Researcher: The starting design is a 63-residue minibinder against the phosphate ABC transporter substrate-binding protein of Robbsia andropogonis.

Starting design: NNEGMTEEEKEIKDEIMRIMLEILYEMRRVYERLEREGRIEDARRMFRLMRIFHEFMEEFLEQ

Target: MAMQAGHADTDLVVVVAANSTVTQLDQDQVANIFLDRSASLPNGTTALPTDAPERSEVRDRFYIVLCGRSPAQMKAYWSRLIFTGRGKPPREAGSTDAVKNFVRTTPGGIGYLEASNVDSTVKVVLHLR

Here is the predicted structure of the unmutated complex.
Amino acid sequence: MAMQAGHADTDLVVVVAANSTVTQLDQDQVANIFLDRSASLPNGTTALPTDAPERSEVRDRFYIVLCGRSPAQMKAYWSRLIFTGRGKPPREAGSTDAVKNFVRTTPGGIGYLEASNVDSTVKVVLHLR
Amino acid sequence: NNEGMTEEEKEIKDEIMRIMLEILYEMRRVYERLEREGRIEDARRMFRLMRIFHEFMEEFLEQ
């Protein structure tokens, strides 16, 4: 049976710096990081997630695929976490290039982007659709 | 309370929510500082404001 590449150009991927010791994450680990339920990557480094811009298709699709939440549901989630003092949303990057720059230069940086935007500065640790 | 929104109306609503989340976050930080400093009455006032603000945000999101 021929193995397909398994990735479409528009699929979402989760990335860390190319030189990170983290090699793979599962979907629950990524959800815990981006929903501020976990403070650390498996290598012990503090996780510092970054979001795509507000209202971008990439961001909306990421959270639906990751955890089934619409943009409104994500805003409600963050409102509740902020009110109770239990978390805050990821910082927002202004572009795909900004995501890659943050991830490359920040220990513990983690982000998401379309697979077609991956380059040698980042490493894919989870493939989403 | 369901109504069709134009793209401009959606943009305005999203901007309002972004600002409200930032404000709520800063209110929380002030509240926690007041608690740490033992300023109990000021902390109670801030918490009441935070609660009202958070309830308004929940209603705003349901539209």

How does the binder sit?

Modeller: It lays two helices against a helical stretch of the target. Binder L24, F47, M50, R51 and H54 gather around target F83, while binder L21 and Y25 extend the patch over target W78, S79 and I82. Binder R28 hydrogen-bonds to the backbone of target F83, and binder H54 to target S79. Further along, binder E7 and D14 form salt bridges with target R55, and D14 also pairs with target K75. All the structures and effects on binding here come from computational prediction, not laboratory measurement.

Researcher: What does L24Y do to the binder?

Modeller: L24Y is predicted to be severely damaging. The leucine lies against target S79, I82 and F83, and with tyrosine the binder has no reliable placement. A larger, rigid ring with a polar tip probably fits poorly there.

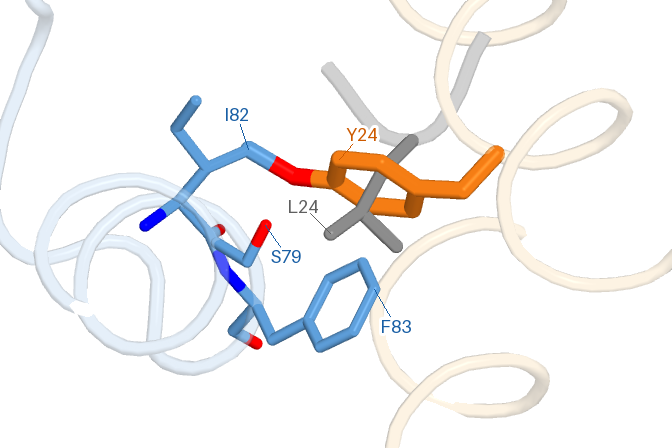
Binder L24Y beside target S79, I82 and F83, with the old side chain gray, the new one orange and target residues blue. Only one of the repeated predictions is pictured each time, with dashes for its possible hydrogen bonds; the discussion ignores those that don't recur across predictions.

Researcher: And R28Q?

Modeller: R28Q ranks far lower than the starting design. Arginine bonds to the backbone of target F83 and touches target G85, whereas the mutant's pose is uncertain. Glutamine can donate hydrogen bonds too, but it is uncharged and may be too short.

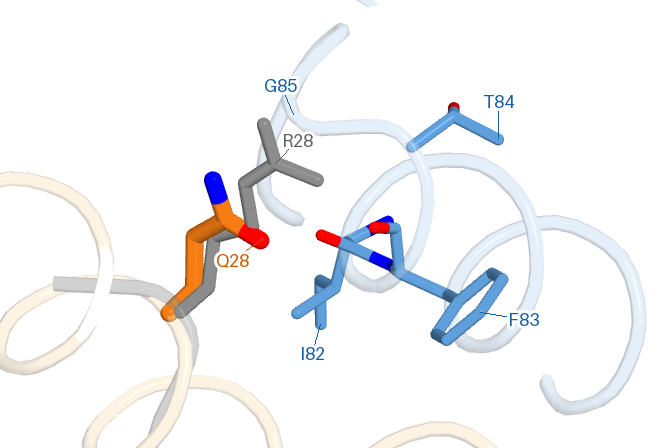
Binder R28Q laid onto the earlier pose, with target I82, F83, T84 and G85.

Researcher: How about H54K, on the second helix?

Modeller: H54K is predicted to destabilize the complex greatly. Histidine bonds to target S79 while resting against target F83, and no dependable pose emerges with lysine. A flexible, charged chain seems a poor substitute for a compact ring.

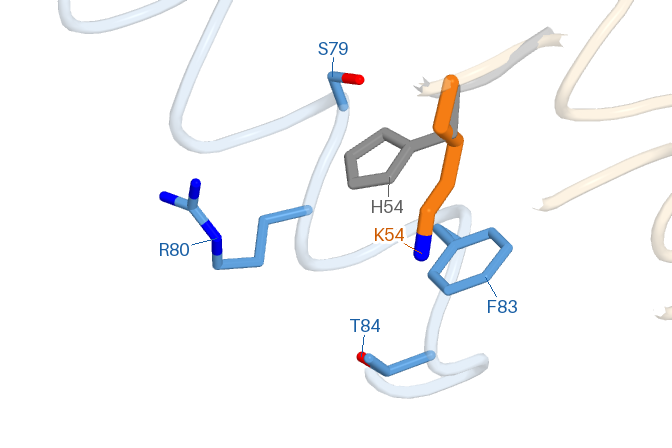
Binder H54K overlaid on the earlier pose, near target S79, R80, F83 and T84.

Researcher: What happens with L24K?

Modeller: Predicted affinity decreases sharply with L24K. The mutant cannot be placed with confidence, plausibly because burying a charge against target I82 and F83 is costly. Like tyrosine, lysine brings polarity to a spot that leucine fills with hydrocarbon alone.

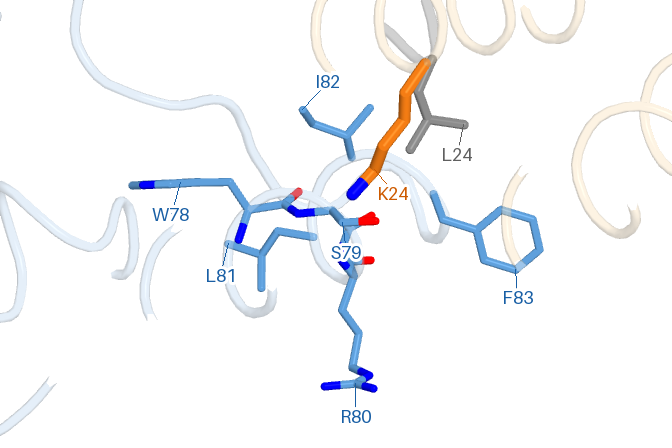
Binder L24K set on the earlier pose, with target residues W78 through F83.

Researcher: What about an acid at binder position 54, H54D?

Modeller: H54D comes out far behind in the prediction. Histidine's contacts with target S79 and F83 give way to an unresolved arrangement. Since both charges fare badly, I infer that the problem is placing a charge beside the target's phenyl group, losing the histidine ring, or both.

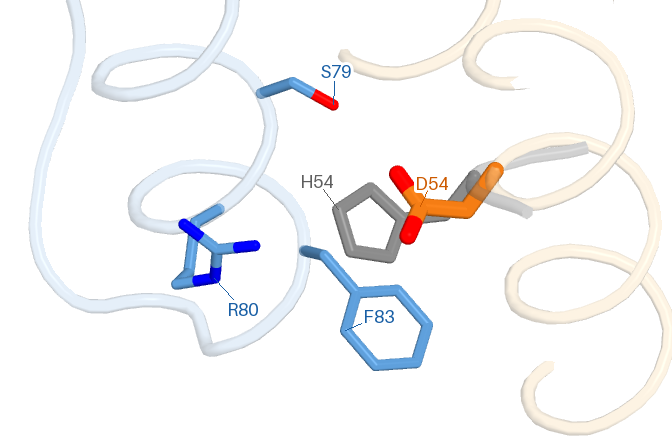
Binder H54D laid onto the earlier pose, beside target S79, R80 and F83.

Researcher: And the charge reversal R51E?

Modeller: R51E is predicted to be advantageous, so this mutant becomes the incumbent, the design carried forward. Both side chains lean on target F83, so the contacts don't explain the gain. Glutamate may better suit a positively charged neighbourhood, which includes the binder's own R48 a helical turn away.

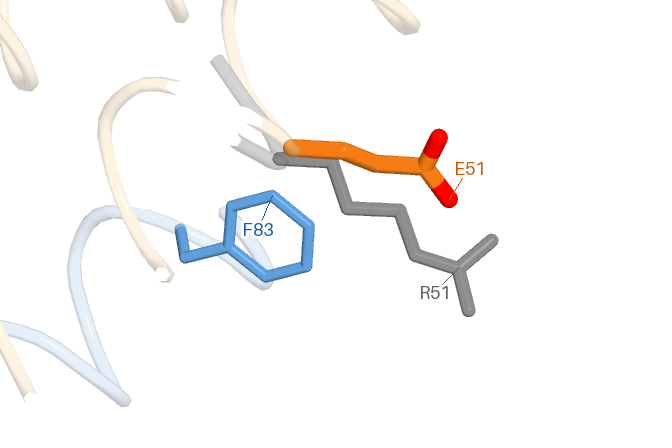
Binder R51E next to target F83.

Researcher: With E51 in place, what does L21A do?

Modeller: L21A ranks far below the incumbent. Leucine covers target W78 and S79, and with alanine the binding pose becomes doubtful. A lone methyl group probably leaves a gap in the hydrophobic patch.

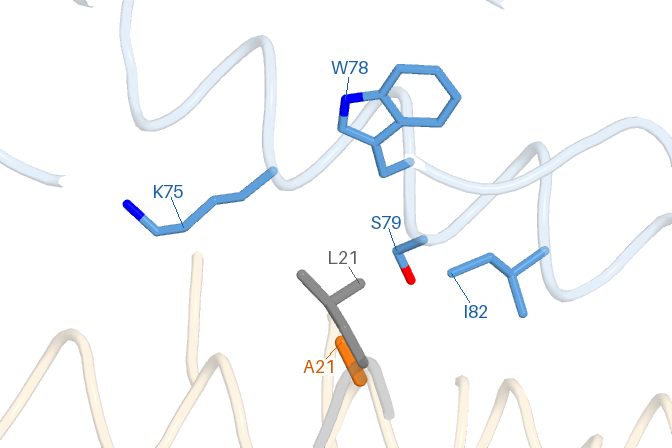
Binder L21A overlaid on the earlier pose, with target K75, W78, S79 and I82.

Researcher: How does F47W fare?

Modeller: Predicted affinity decreases with F47W. Tryptophan meets target F83 just as phenylalanine does, but reaches no new partner. Its extra bulk may sit awkwardly among the other binder side chains around that ring.

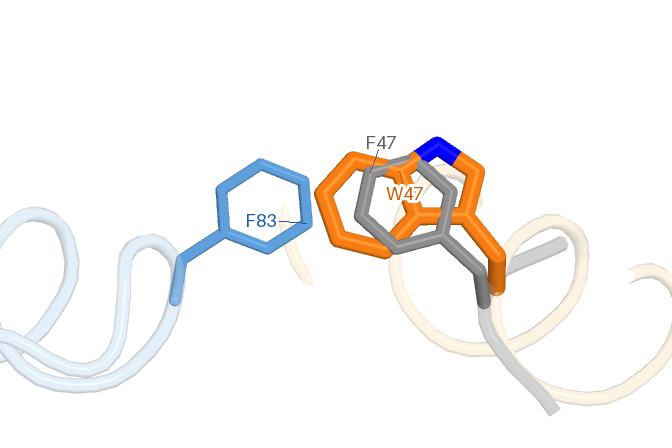
Binder F47W beside target F83.

Researcher: What about E51L?

Modeller: E51L comes out behind in the prediction, so glutamate stays. Leucine keeps the contact with target F83, which leaves the difference unexplained by contacts alone. Glutamate outranks both arginine and leucine, suggesting that negative charge is worth more here than added hydrophobic surface.

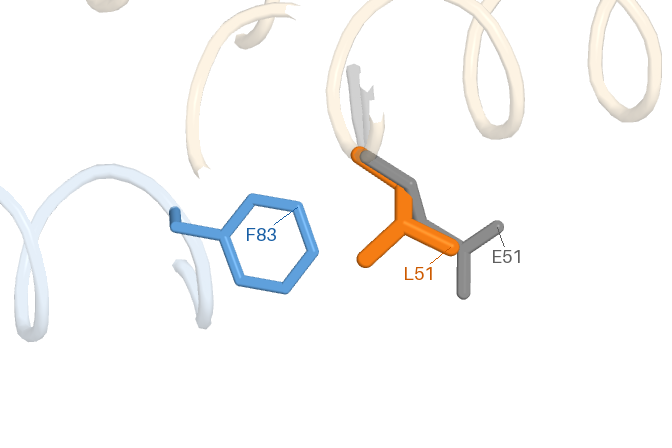
Binder E51L alongside target F83.

Researcher: And M50R?

Modeller: M50R is predicted to be highly damaging. Methionine nestles against target F83, while the arginine mutant finds no convincing pose. Both side chains are long and flexible, so the likely cost is a charged group intruding on the nonpolar cluster.

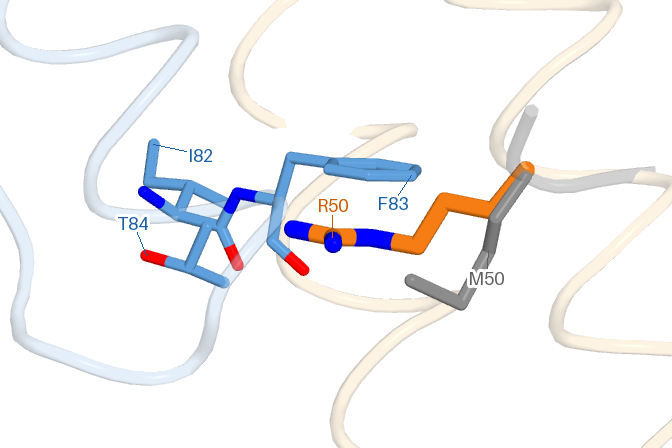
Binder M50R set on the earlier pose, near target I82, F83 and T84.

Researcher: What does E11I do, near the start of the first helix?

Modeller: E11I is predicted to be tolerated, ranking about level, and the incumbent keeps E11. Either side chain lies against target R55. The charge at this position appears dispensable, perhaps because binder E7 and D14 already pair with that arginine.

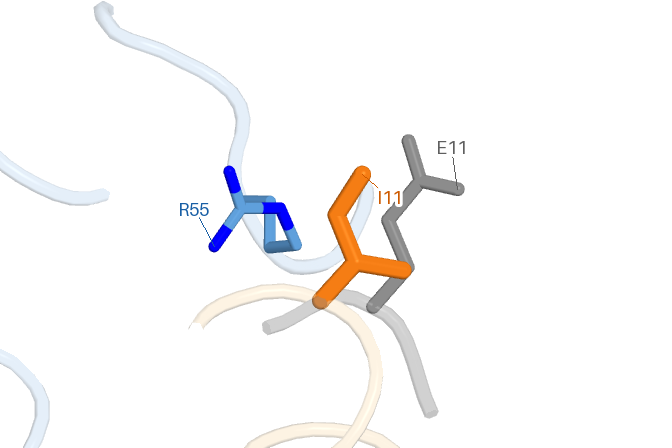
Binder E11I beside target R55.

Researcher: How about R28A?

Modeller: R28A is predicted to destabilize the complex severely. In the incumbent, arginine bonds to the backbone of target F83 and lies along target T84 and G85, where the helix ends. Alanine's side chain can make no such bond, which may be why the mutant has no trustworthy placement.

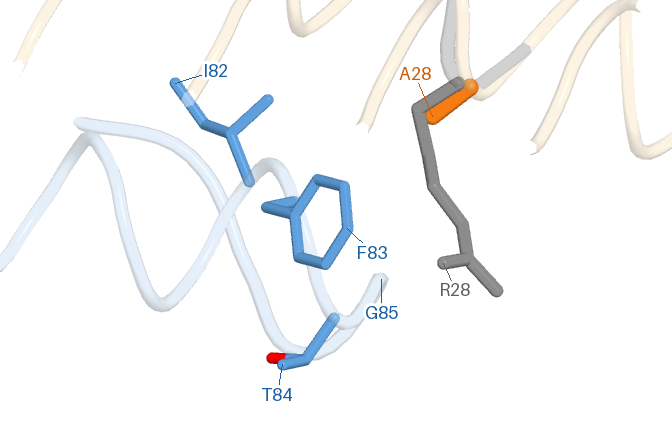
Binder R28A laid onto the earlier pose, with target I82, F83, T84 and G85.

Researcher: And L61M?

Modeller: Predicted affinity is essentially unchanged by L61M, and the replacement is not kept. Methionine touches target K75 and A76, as leucine does. A medium-sized nonpolar side chain of either shape seems to serve.

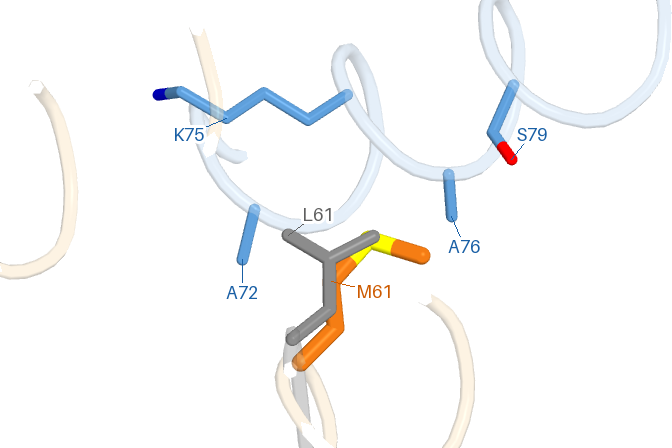
Binder L61M among target A72, K75, A76 and S79.

Researcher: What happens with R28Y?

Modeller: R28Y ranks far lower than the incumbent. The pose is too uncertain to say what succeeds arginine's bond to target F83. Tyrosine has size and a hydroxyl donor, but its stiff, neutral ring presumably cannot reproduce arginine's geometry.

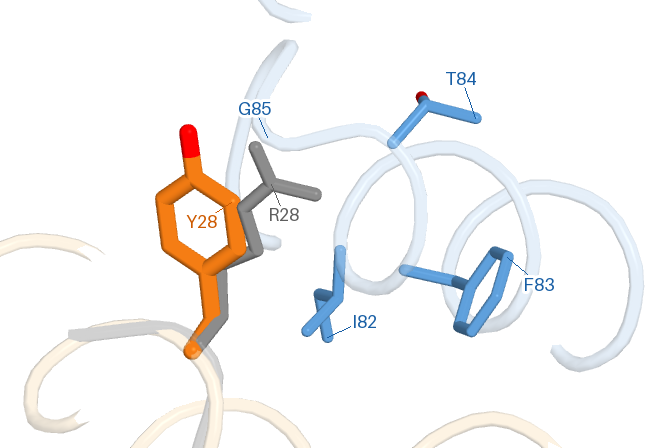
Binder R28Y overlaid on the earlier pose, near target I82, F83, T84 and G85.

Researcher: And R28V?

Modeller: With R28V, predicted affinity decreases steeply. Valine has no side-chain donor for the backbone of target F83, and the pose is again unsettled. Taken with glutamine, alanine and tyrosine, this suggests a need for arginine's long reach and positive tip, which suit the free carbonyl groups at the end of a helix.

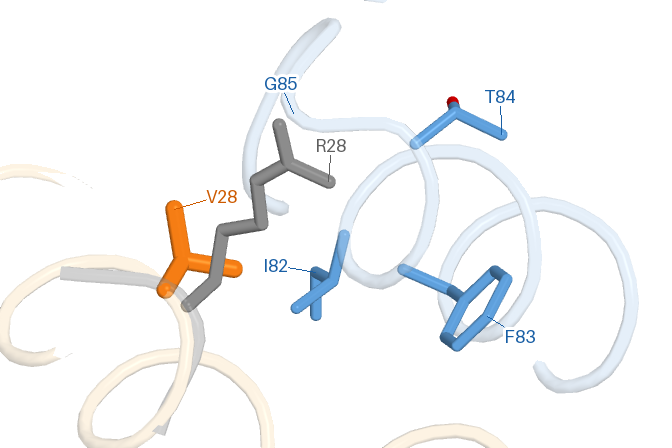
Binder R28V set on the earlier pose, beside target I82, F83, T84 and G85.

Researcher: What does H54Y do?

Modeller: H54Y ranks lower, so histidine stays. Tyrosine still touches target S79 and F83 and adds target R80, but the hydrogen bond to S79 is gone. The setback is milder than with lysine or aspartate, so an uncharged ring may preserve much of what histidine supplies.

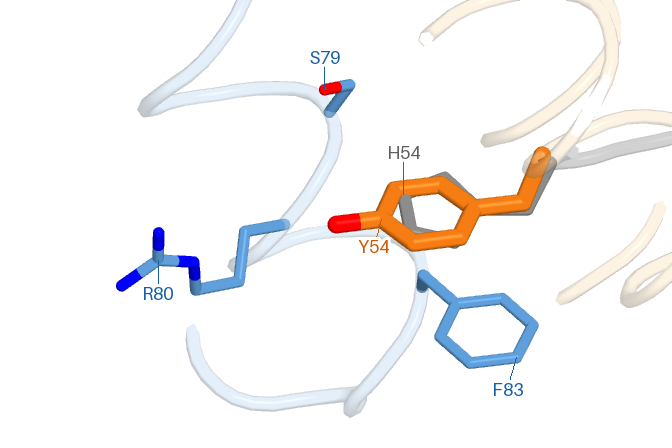
Binder H54Y with target S79, R80 and F83.

Researcher: How does R29Q fare?

Modeller: R29Q comes out ahead in the prediction and joins E51 in the incumbent. Neither side chain makes a lasting contact with the target, so the interface offers no direct explanation. Removing a positive charge might reduce repulsion from this basic part of the target, but that is conjecture.

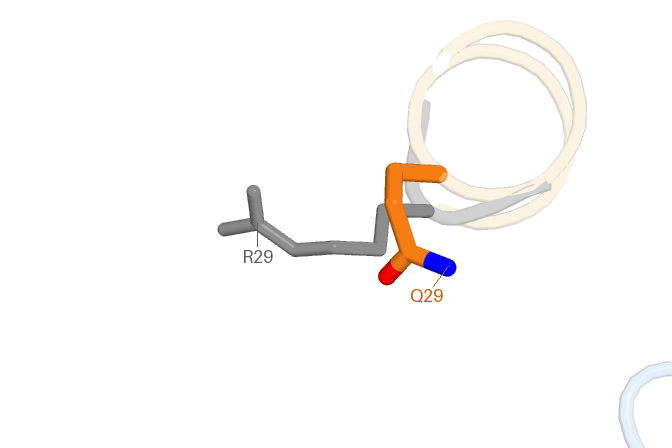
Binder R29Q, with no target residue near enough to be drawn.

Researcher: On that background, what about M17W?

Modeller: M17W is predicted to stabilize the complex, and it is carried forward. Methionine touches only target K75, whereas tryptophan spans target K75 and S79. Its broad ring probably covers more of the target helix, including the hydrocarbon stem of the lysine.

Packing shifts elsewhere too. Binder K10 now lies against target R55, binder D14 against target E54, and binder L21 against target I82, while binder E11 stops packing against target R55. The gain may therefore reflect a wider adjustment as well as the ring's own contacts.

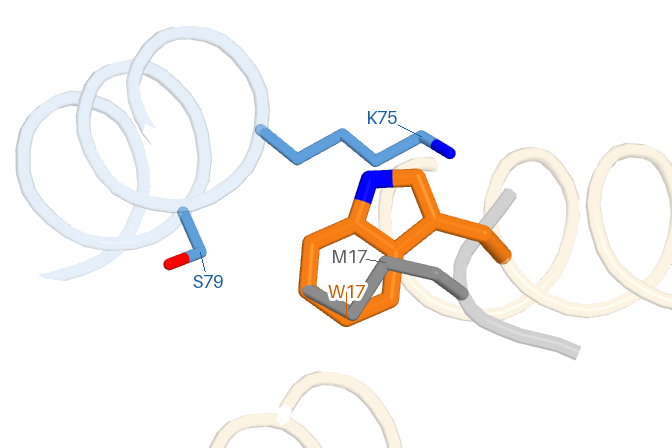
Binder M17W beside target K75 and S79.

Researcher: And H54Y, with Q29 and W17 now in the binder?

Modeller: This time H54Y is predicted to be tolerated, ranking about the same, and the incumbent keeps histidine. Tyrosine again trades the hydrogen bond to target S79 for contact with target R80, and binder K10 loses its contact with target R55. The contacts don't explain why the earlier penalty disappears. The bond may matter less in this background, though Q29 and W17 cannot be separated as causes.

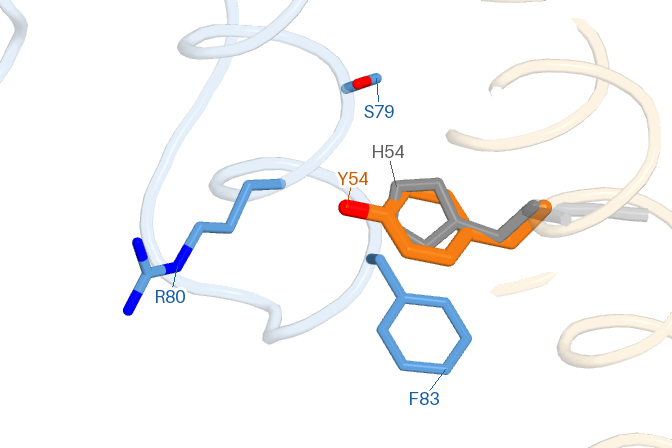
Binder H54Y near target S79, R80 and F83.

Researcher: Which design is best overall?

Modeller: The one carrying R29Q, M17W and R51E. It ranks far higher than the start, and its interface is predicted with confidence.

Final design: NNEGMTEEEKEIKDEIWRIMLEILYEMRQVYERLEREGRIEDARRMFRLMEIFHEFMEEFLEQ

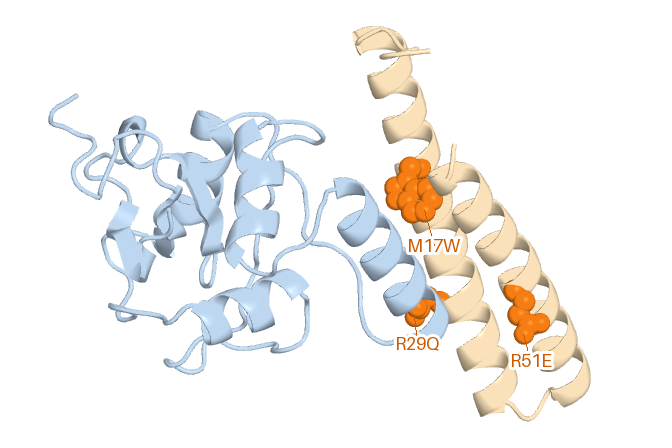
The whole final complex, with the target pale blue, the binder pale orange and the side chains that differ from the start as orange spheres.

Researcher: So what does this target want from a binder?

Modeller: The predictions favor a close-fitting nonpolar surface over target S79, I82 and F83, supplied by binder L21, L24, F47 and M50. They strongly favor arginine at binder position 28, bonded to the backbone of target F83. Binder position 54 prefers a ring: histidine bonds to target S79, and tyrosine matches it only in the later background.

Around that core, they favor tryptophan at binder position 17, glutamate at 51 and glutamine over arginine at 29. Binder E7, E11 and D14 pair with target R55 in the final model, although no mutant tests E7 or D14. There is some freedom at the edges, where binder position 11 accepts isoleucine and 61 accepts methionine.

The binder changes to avoid, on these predictions, are lysine at 24, arginine at 50, lysine or aspartate at 54, bulkier rings at 24 or 47, shrinking L21 to alanine, and giving up R28.